Engineer: We start from an antibody Fv directed at a bacterial protein-tyrosine-phosphatase.

The target sequence is: MHLLFLCSQNKRRSLTAEKLFDGQNGHQARSAGTENNARIKLTPGLVGWADIIFCMEKKHVRRLKEKYSDIIADKTVICLNIPDDYSYMDDDLCELFESVVPEYL

The starting design is: VH: QVQLQQSGPRLVRPSQTLSLTCAISGDSISDIGIAWNWIRQSPSRGLEWLGYTYFLRSWRNDYAVSVKSRITVNPDTSRNQFTLQLNSVTPEDTALYYCARLQPFRGLDYWGQGTLVTVSS VL: QSALTQPASVSGSPGQSITISCTGTSSDVVKWNHVSWYQQHPDKAPKVLLYYKGRRASGVSSRFSGSKSGNTASLTISGLQAEDQADYHCSSRGDRYTVVFGGGTKLTVL

Computed backbone of the complex, before any changes:
């Protein structure tokens, strides 16, 4: 499956998730940010590429729906409710992703 | 703004079931990764975590060893609330009961107003 | 909860700094990155002050800070004020979502 992970800036949370799941169990993972100054800004191409979209917070789901509602109509969108408390590849953050994301794959 | 509003009886007879309800506003009980907790407080034991429910693909629970044989925490998604049932109560279950929301690693960030429950004849 | 031990009471004068300790009895039970601190005024529910790696909850003064060393976490309140008079509770994560509380500490501001 194609997995897309979204947060605001794509520097910590969503990038960590991409690193953890890309190439695992036959899945491909990518990540992006919803904000204009993000490391990788979300694009229609990334949204179209995804089978499942994981958002870190409800505000990311709202931004996704506001801008790409037609593209995401047939896609699974899941809000993980993971706050911006973690550094990139933080061990506690990785543990959290590993306990939650596989339940939806 | 998230608010937790408690309700339920303040007096329970020994051997009966203590039942309390926590209604949630400003948030959804079925939010992934959010745990909904019951905690009680007494002078002799201080704060004591009792148990939780949370949603991850399905509803999941865990309970403190001290009450595990007598406790149930149930979600009610249609009313956006969750309940505590504590069976076979004794006067030692007299306490101030709180419901609270837990985000992973952020602690118990929203609490109900508390319900003082007295267990006596 | 016997897993976390706090002093029963501490006191200080306005403007001073005070520290409240939270000591674990076993490192297997206490996740020290996951220690949280709560303030509880009389007849009120606890309010979270600090959580995960000593981060402050929204709206909490920078006068409140956390630290850890060995089997002890500490809450420090600098510039003590009358409204800081309250009960203070520490907690840690047991399993992913389970919670273990300390016995609580009554802070008196004289």
């Amino acid at each position: 499956m194609h997995l897309l992970f979204l947060c605001s800036q794509n520097k910590r949370r969503s990038l960590t998730a991409e690193k953890l799941f890309d190439g695992q169990n036959g899945h491909q993972a990518r990540s992006a940010g919803t904000e204009n100054n993000a490391r990788i800004k979300l694009t229609p191409g990334l949204v179209g590429w995804a089978d499942i979209i994981f958002c870190m917070e409800k505000k990311h789901v709202r931004r996704l729906k506001e801008k790409y509602s037609d593209i995401i109509a047939d896609k699974t969108v899941i809000c993980l409710n993971i706050p911006d408390d973690y550094s990139y590849m933080d061990d506690d953050l990785c543990e959290l992703f590993e306990s939650v994301v596989p339940e939806y794959l | 703004q998230v608010q937790l509003q408690q309700s339920g009886p303040r007096l329970v007879r020994p051997s009966q079931t203590l039942s309390l309800t926590c209604a949630i506003s400003g948030d959804s009980i079925s939010d992934i990764g959010i745990a909904w907790n019951w905690i009680r407080q007494s002078p002799s034991r201080g704060l004591e975590w009792l148990g939780y429910t949370y949603f991850l693909r399905s509803w999941r629970n865990d309970y403190a060893v001290s009450v595990k044989s007598r406790i149930t925490v149930n979600p009610d998604t249609s009313r956006n609330q969750f309940t505590l049932q504590l069976n076979s109560v004794t006067p030692e279950d007299t306490a101030l009961y709180y419901c609270a929301r837990l985000q992973p690693f952020r602690g118990l960030d929203y609490w109900g107003q508390g319900t003082l429950v007295t267990v006596s004849s | 909860q016997s897993a976390l031990t706090q002093p029963a009471s501490v006191s200080g004068s306005p403007g001073q700094s005070i520290t409240i300790s939270c000591t674990g009895t076993s490192s297997d039970v206490v996740k020290w990155n996951h220690v949280s601190w709560y303030q509880q005024h009389p007849d009120k529910a606890p309010k979270v002050l600090l959580y995960y790696k000593g981060r402050r909850a929204s709206g909490v003064s920078s006068r409140f800070s956390g630290s850890k060393s060995g089997n002890t976490a500490s809450l420090t309140i600098s510039g003590l004020q009358a409204e800081d008079q309250a009960d203070y509770h520490c907690s840690s994560r047991g399993d992913r979502y389970t919670v273990v509380f300390g016995g609580g500490t009554k802070l008196t501001v004289l």

How does it sit on the target?

Analyst: The structures and binding outcomes here are all computational estimates, and none has been measured. H: and L: mark the binder's heavy and light chains, each numbered sequentially.

In CDR-H1, H:Asp27 and H:Asp31 form salt bridges with target Lys58, while the backbone of H:Ile32 hydrogen-bonds to target Asn81. In CDR-H2, H:Leu56, H:Arg57 and H:Arg60 meet the target helix carrying Val100, Glu103 and Tyr104. CDR-H3 and the light chain gather around the target's acidic stretch from Pro83 to Leu96.

Engineer: With that as the reference, what does L:Tyr51Phe do?

Analyst: Predicted binding is essentially unchanged, so the reference stays. This framework tyrosine hydrogen-bonds to target Asp85, whereas phenylalanine, lacking the hydroxyl, only grazes it. Elsewhere, H:Arg57 settles against target Glu103. The hydroxyl appears dispensable.

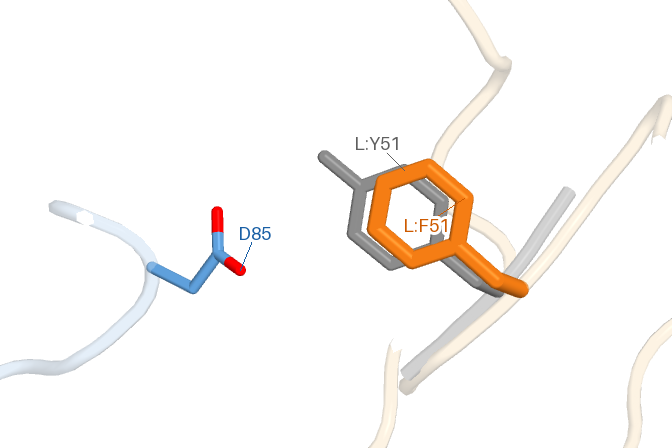
L:Tyr51Phe beside target Asp85, with the old side chain in gray, the new one in orange and the target in blue. Here and below, any dashes link polar atoms that lie close in one sampled model; the description keeps to bonds found in a majority of the models.

Engineer: What about H:Leu56Tyr?

Analyst: It is strongly disfavored by the calculation, and leucine stays. In CDR-H2, the leucine rests against target Val100, Glu103 and Tyr104. The variant cannot be placed with confidence, so its contacts are unknown. Plausibly, a larger ring with a polar tip fits this helical patch poorly.

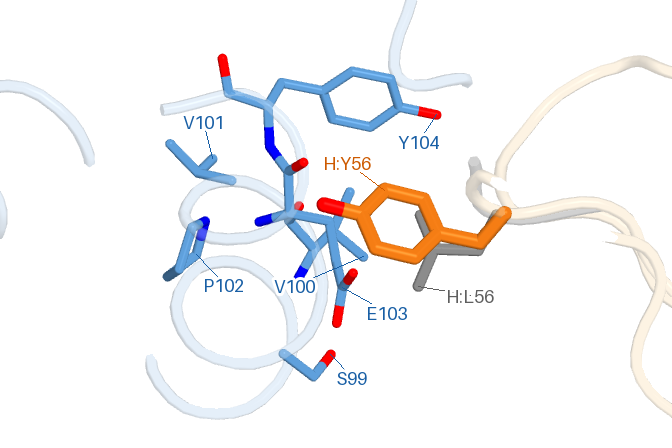
H:Leu56Tyr laid onto the earlier design's pose, beside target Ser99 through Tyr104.

Engineer: How does L:Arg93Lys fare?

Analyst: It is predicted to bind about as well, and is not carried forward. The CDR-L3 arginine makes a salt bridge with target Glu95. The shorter lysine keeps the charge but finds no lasting partner, which suggests that this bridge adds little.

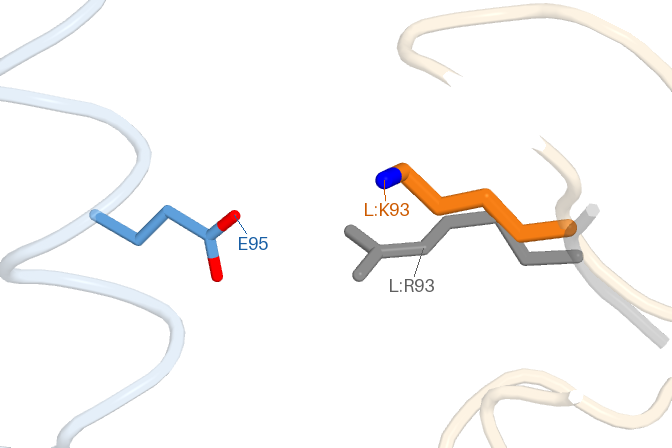
L:Arg93Lys with target Glu95.

Engineer: And H:Arg106Phe/L:Tyr51Phe together?

Analyst: That step is a large predicted loss, so the reference holds. H:Arg106 in CDR-H3 lies against target Pro83 and Asp85, pairing with the latter's charge. Phenylalanine there keeps only the proline contact, and L:Phe51 also lets go of Asp85. New salt bridges from L:Lys31 to target Glu95 and from L:Arg55 to target Asp85 do not compensate. Since L:Tyr51Phe alone is neutral, losing the arginine is the likely cause.

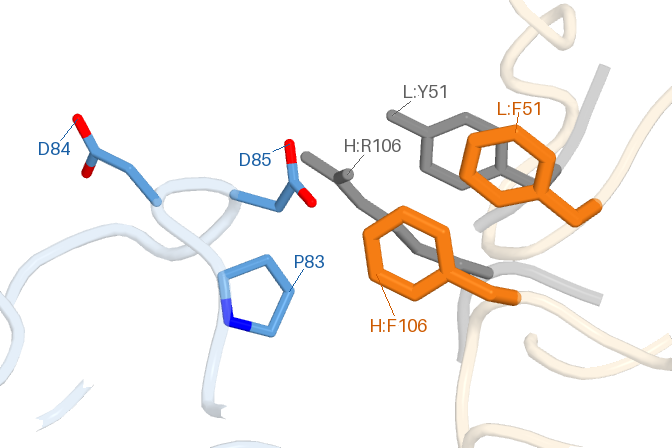
H:Arg106Phe/L:Tyr51Phe with target Pro83, Asp84 and Asp85.

Engineer: What happens next door, with H:Phe105Ile?

Analyst: Predicted binding is improved, and this becomes the reference. The phenylalanine touches target Tyr86, Asp92 and Leu96, while isoleucine sits against Asp85 and Tyr86. L:Tyr51 also closes onto target Asp85 and H:Arg57 onto target Glu103, though L:Arg93 loses its bridge. A more compact nonpolar side chain may let CDR-H3 fit the target loop more closely.

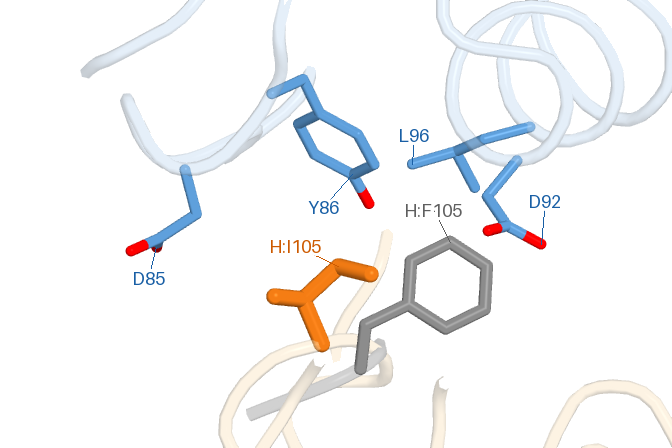
H:Phe105Ile with target Asp85, Tyr86, Asp92 and Leu96.

Engineer: From there, what does H:Arg57Met/H:Gln103Trp give?

Analyst: The calculation shows no real preference, and neither edit is kept. In CDR-H2, methionine retains the arginine's contact with target Tyr104 but gives up target Glu103, including the hydrogen bond to its backbone. In CDR-H3, tryptophan keeps the glutamine's contact with target Pro83, leans on target Asn81 and hydrogen-bonds to its backbone. The effects may cancel, or both may be small.

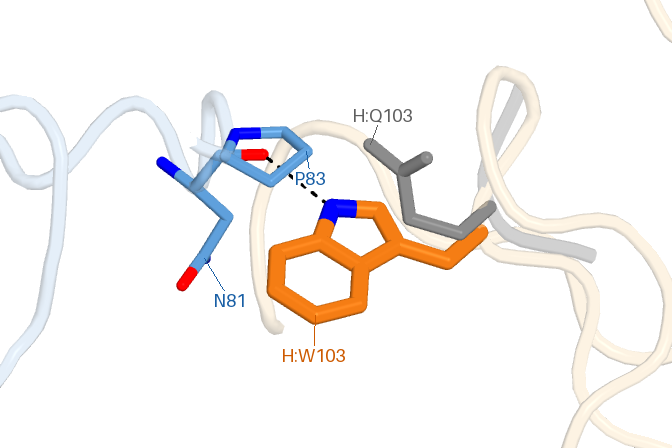
H:Gln103Trp with target Asn81 and Pro83.

Engineer: How about L:Tyr52Phe/L:Arg93Ile?

Analyst: The pair is predicted to bind far worse and is dropped. L:Tyr52 in CDR-L2 hydrogen-bonds to target Asp90 and Asp92. Phenylalanine cannot, and it lies against target Asp92 and Leu96 with the binder in a different pose. Neither L:Arg93 nor its replacement holds a stable contact here. That points toward the missing hydroxyl, although the step does not isolate it.

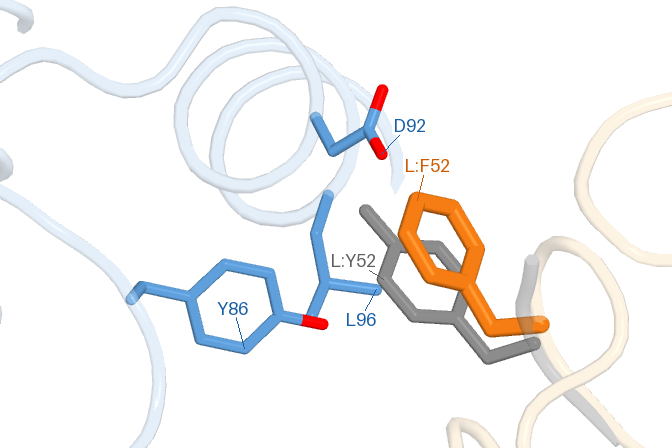
L:Tyr52Phe with target Tyr86, Asp92 and Leu96, the old binder laid onto the new pose.

Engineer: What does L:Asn33Thr do?

Analyst: Predicted binding stays about level, so asparagine remains. Either small polar side chain can hydrogen-bond from CDR-L1 to target Asp92. The variant adds a salt bridge from L:Lys31 to that aspartate and a hydrogen bond from L:Arg96 to target Ser99, without evident benefit.

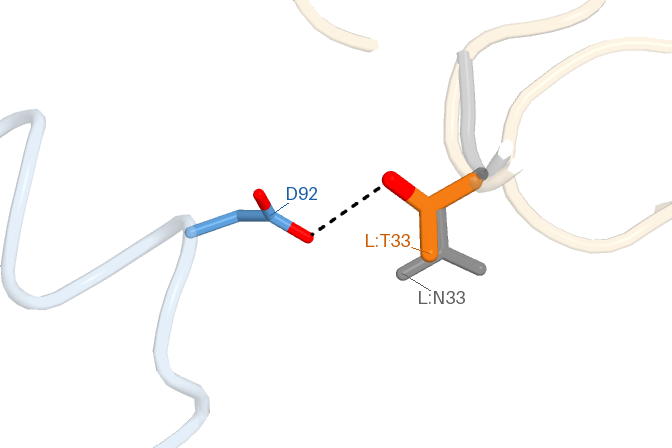
L:Asn33Thr with target Asp92.

Engineer: And H:Ile105Pro/L:Arg55Lys?

Analyst: That is a large predicted gain, and both edits enter the reference. Proline keeps the isoleucine's contacts with target Asp85 and Tyr86 and adds target Pro83. In CDR-L2, lysine stays against target Asp85 but lacks the arginine's hydrogen bond to its backbone. The bridge from L:Arg93 to target Glu95 returns. Proline may stiffen CDR-H3 in a shape matching the target loop, but the credit belongs to the pair.

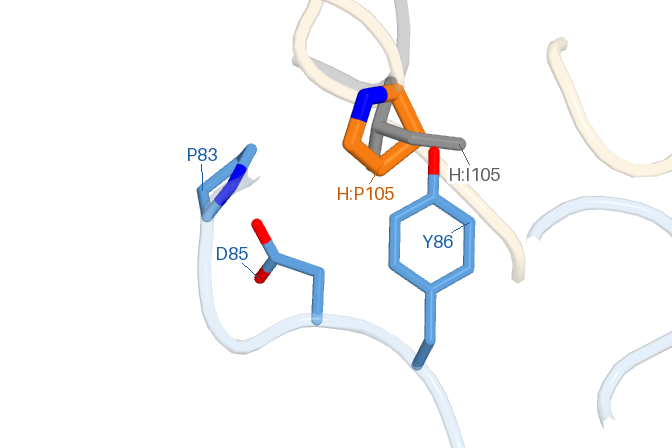
H:Ile105Pro with target Pro83, Asp85 and Tyr86.

Engineer: Where does L:Tyr51Glu/L:Arg93Ile land?

Analyst: It is expected neither to help nor to hurt, and the reference stands. Glutamate loses the tyrosine's hold on target Asp85, as like charges might, and isoleucine cannot bridge to target Glu95. The hydrogen bond from L:His34 to target Asp92 and the contact of L:Lys55 with target Asp85 also go. Both edited positions again look tolerant.

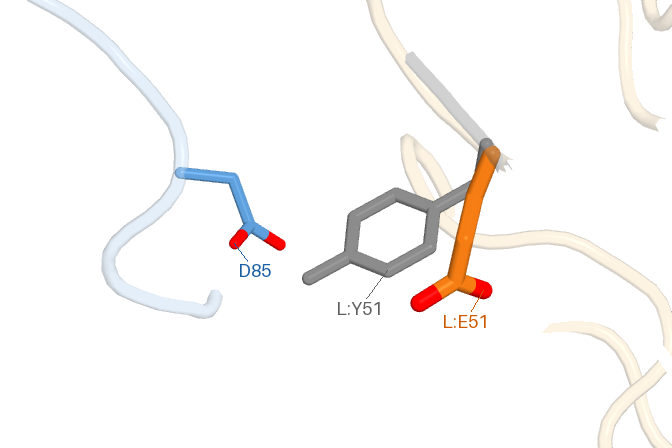
L:Tyr51Glu with target Asp85.

Engineer: What about H:Pro104Ser?

Analyst: Predicted binding is sharply reduced, so proline stays. This CDR-H3 residue only brushes target Pro83 and Tyr86, and serine makes no persistent contact. Yet the binder shifts, and L:His34 no longer rests against target Asp92. Direct contacts explain little here, and the rigid proline probably matters by shaping the loop.

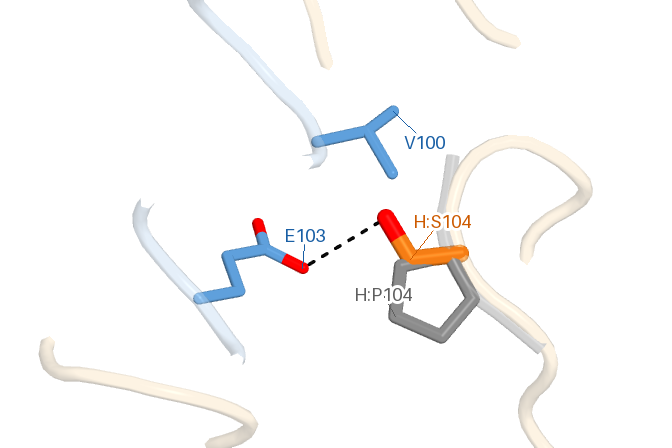
H:Pro104Ser with target Val100 and Glu103, the old binder laid onto the new pose.

Engineer: How does H:Asp27Tyr compare?

Analyst: There is no appreciable predicted change, and it is not adopted. The CDR-H1 aspartate pairs with the charge of target Lys58, while tyrosine lies along that lysine and hydrogen-bonds to target Asn81. One kind of interaction seems to substitute for another.

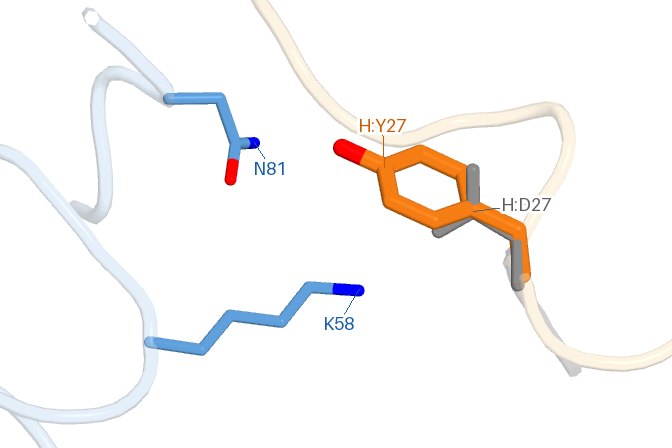
H:Asp27Tyr with target Lys58 and Asn81.

Engineer: What comes of H:Gly33Val/H:Arg60Tyr?

Analyst: The calculation puts it about even with the reference, which is retained. In CDR-H1, glycine scarcely reaches target Leu80, whereas valine meets the nonpolar target residues Leu96 and Val100, and H:Ile32 picks up target Cys79. Against that, H:Tyr60 loses the arginine's salt bridge to target Glu103, L:His34 eases off target Asp92, and L:Arg93 releases target Glu95. Added hydrophobic contact may offset those losses.

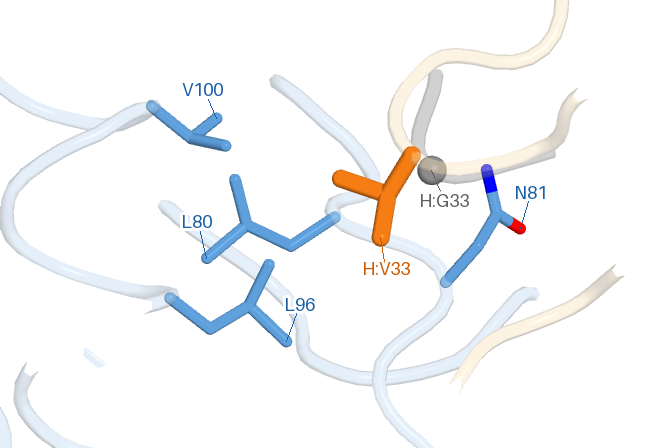
H:Gly33Val with target Leu80, Asn81, Leu96 and Val100.

Engineer: And H:Arg60Lys/L:Tyr97Arg?

Analyst: This step is expected to hurt greatly and is set aside. In the reference, H:Arg60 bridges to target Glu103, and L:Tyr97 in CDR-L3 lightly touches target Leu96. No reliable pose emerges for the variant, so contacts cannot explain the result. A charge may be unwelcome near that leucine, but either edit could contribute.

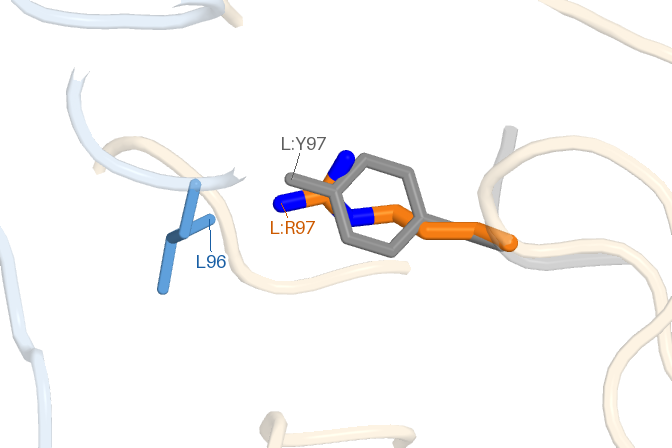
L:Tyr97Arg laid onto the earlier design's pose, beside target Leu96.

Engineer: What does H:Ala35Phe/H:Asp109Gln do?

Analyst: It is favored by the calculation and becomes the reference. Neither position, in CDR-H1 and CDR-H3 respectively, has a stable target contact before or after. Elsewhere, L:Tyr97 now rests against target Leu96. An indirect effect on loop arrangement is possible, but the contacts show neither how it arises nor which edit is responsible.

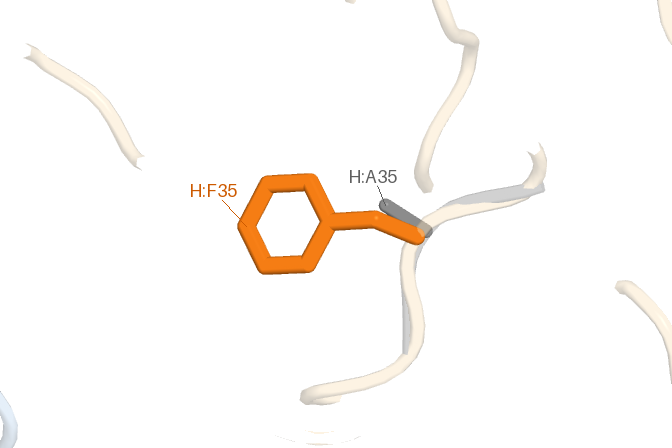
H:Ala35Phe, with no target residue near enough to be drawn.

Engineer: How about H:Arg60Tyr/L:Tyr97Thr?

Analyst: It is predicted to bind worse, so neither edit is kept. H:Tyr60 lacks the arginine's bridge to target Glu103, and the short L:Thr97 loses the tyrosine's contact with target Leu96. Also gone are the contact of H:Ile32 with target Leu80, the hydrogen bond from L:His34 to target Asp92 and the L:Arg93 bridge. H:Arg60Tyr is tolerated alongside H:Gly33Val, which casts suspicion on L:Tyr97Thr, though that valine may mask a cost.

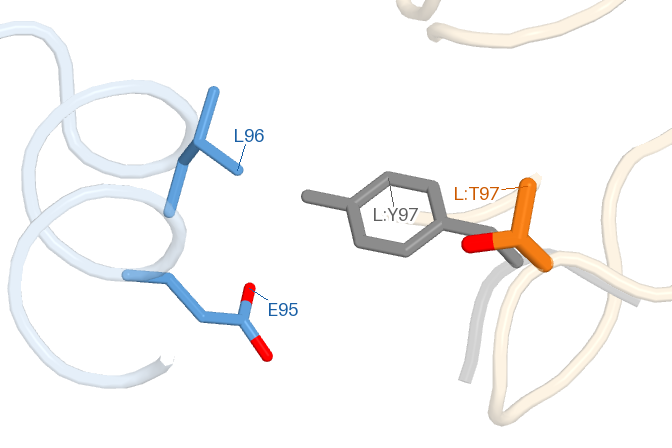
L:Tyr97Thr with target Glu95 and Leu96.

Engineer: Which design comes out best overall?

Analyst: The current reference, which is predicted to bind far better than the start and has a confidently modelled interface. It carries H:Ala35Phe/H:Phe105Pro/H:Asp109Gln/L:Arg55Lys.

Its sequence is: VH: QVQLQQSGPRLVRPSQTLSLTCAISGDSISDIGIFWNWIRQSPSRGLEWLGYTYFLRSWRNDYAVSVKSRITVNPDTSRNQFTLQLNSVTPEDTALYYCARLQPPRGLQYWGQGTLVTVSS VL: QSALTQPASVSGSPGQSITISCTGTSSDVVKWNHVSWYQQHPDKAPKVLLYYKGKRASGVSSRFSGSKSGNTASLTISGLQAEDQADYHCSSRGDRYTVVFGGGTKLTVL

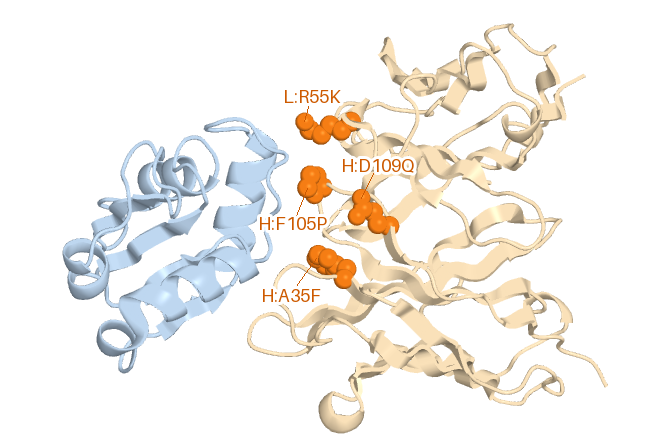
The whole final complex, with the target in pale blue, the binder in pale orange and the side chains that differ from the start as orange spheres.

Engineer: So what does this target want from a binder?

Analyst: At the target's Pro83 to Tyr86 loop, the predictions favor compact, rigid residues followed by a positive charge: H:Pro104, H:Pro105 and H:Arg106. At target Asp90 and Asp92 they favor hydrogen-bond donors, notably L:Tyr52. Along the target helix they favor a moderately sized aliphatic residue, H:Leu56, and probably the ring of L:Tyr97 beside target Leu96. H:Phe35 and H:Gln109 are favored together despite having no stable contact of their own.

There is more freedom at H:Asp27, L:Asn33, L:Tyr51 and L:Arg93, where the replacements tried can leave predicted binding unchanged. The predictions argue against tyrosine in place of H:Leu56, serine in place of H:Pro104, and replacing H:Arg60 and L:Tyr97 together. Judging from paired edits, they also disfavor removing the charge of H:Arg106 or the hydroxyl of L:Tyr52, both of which face the target's aspartates.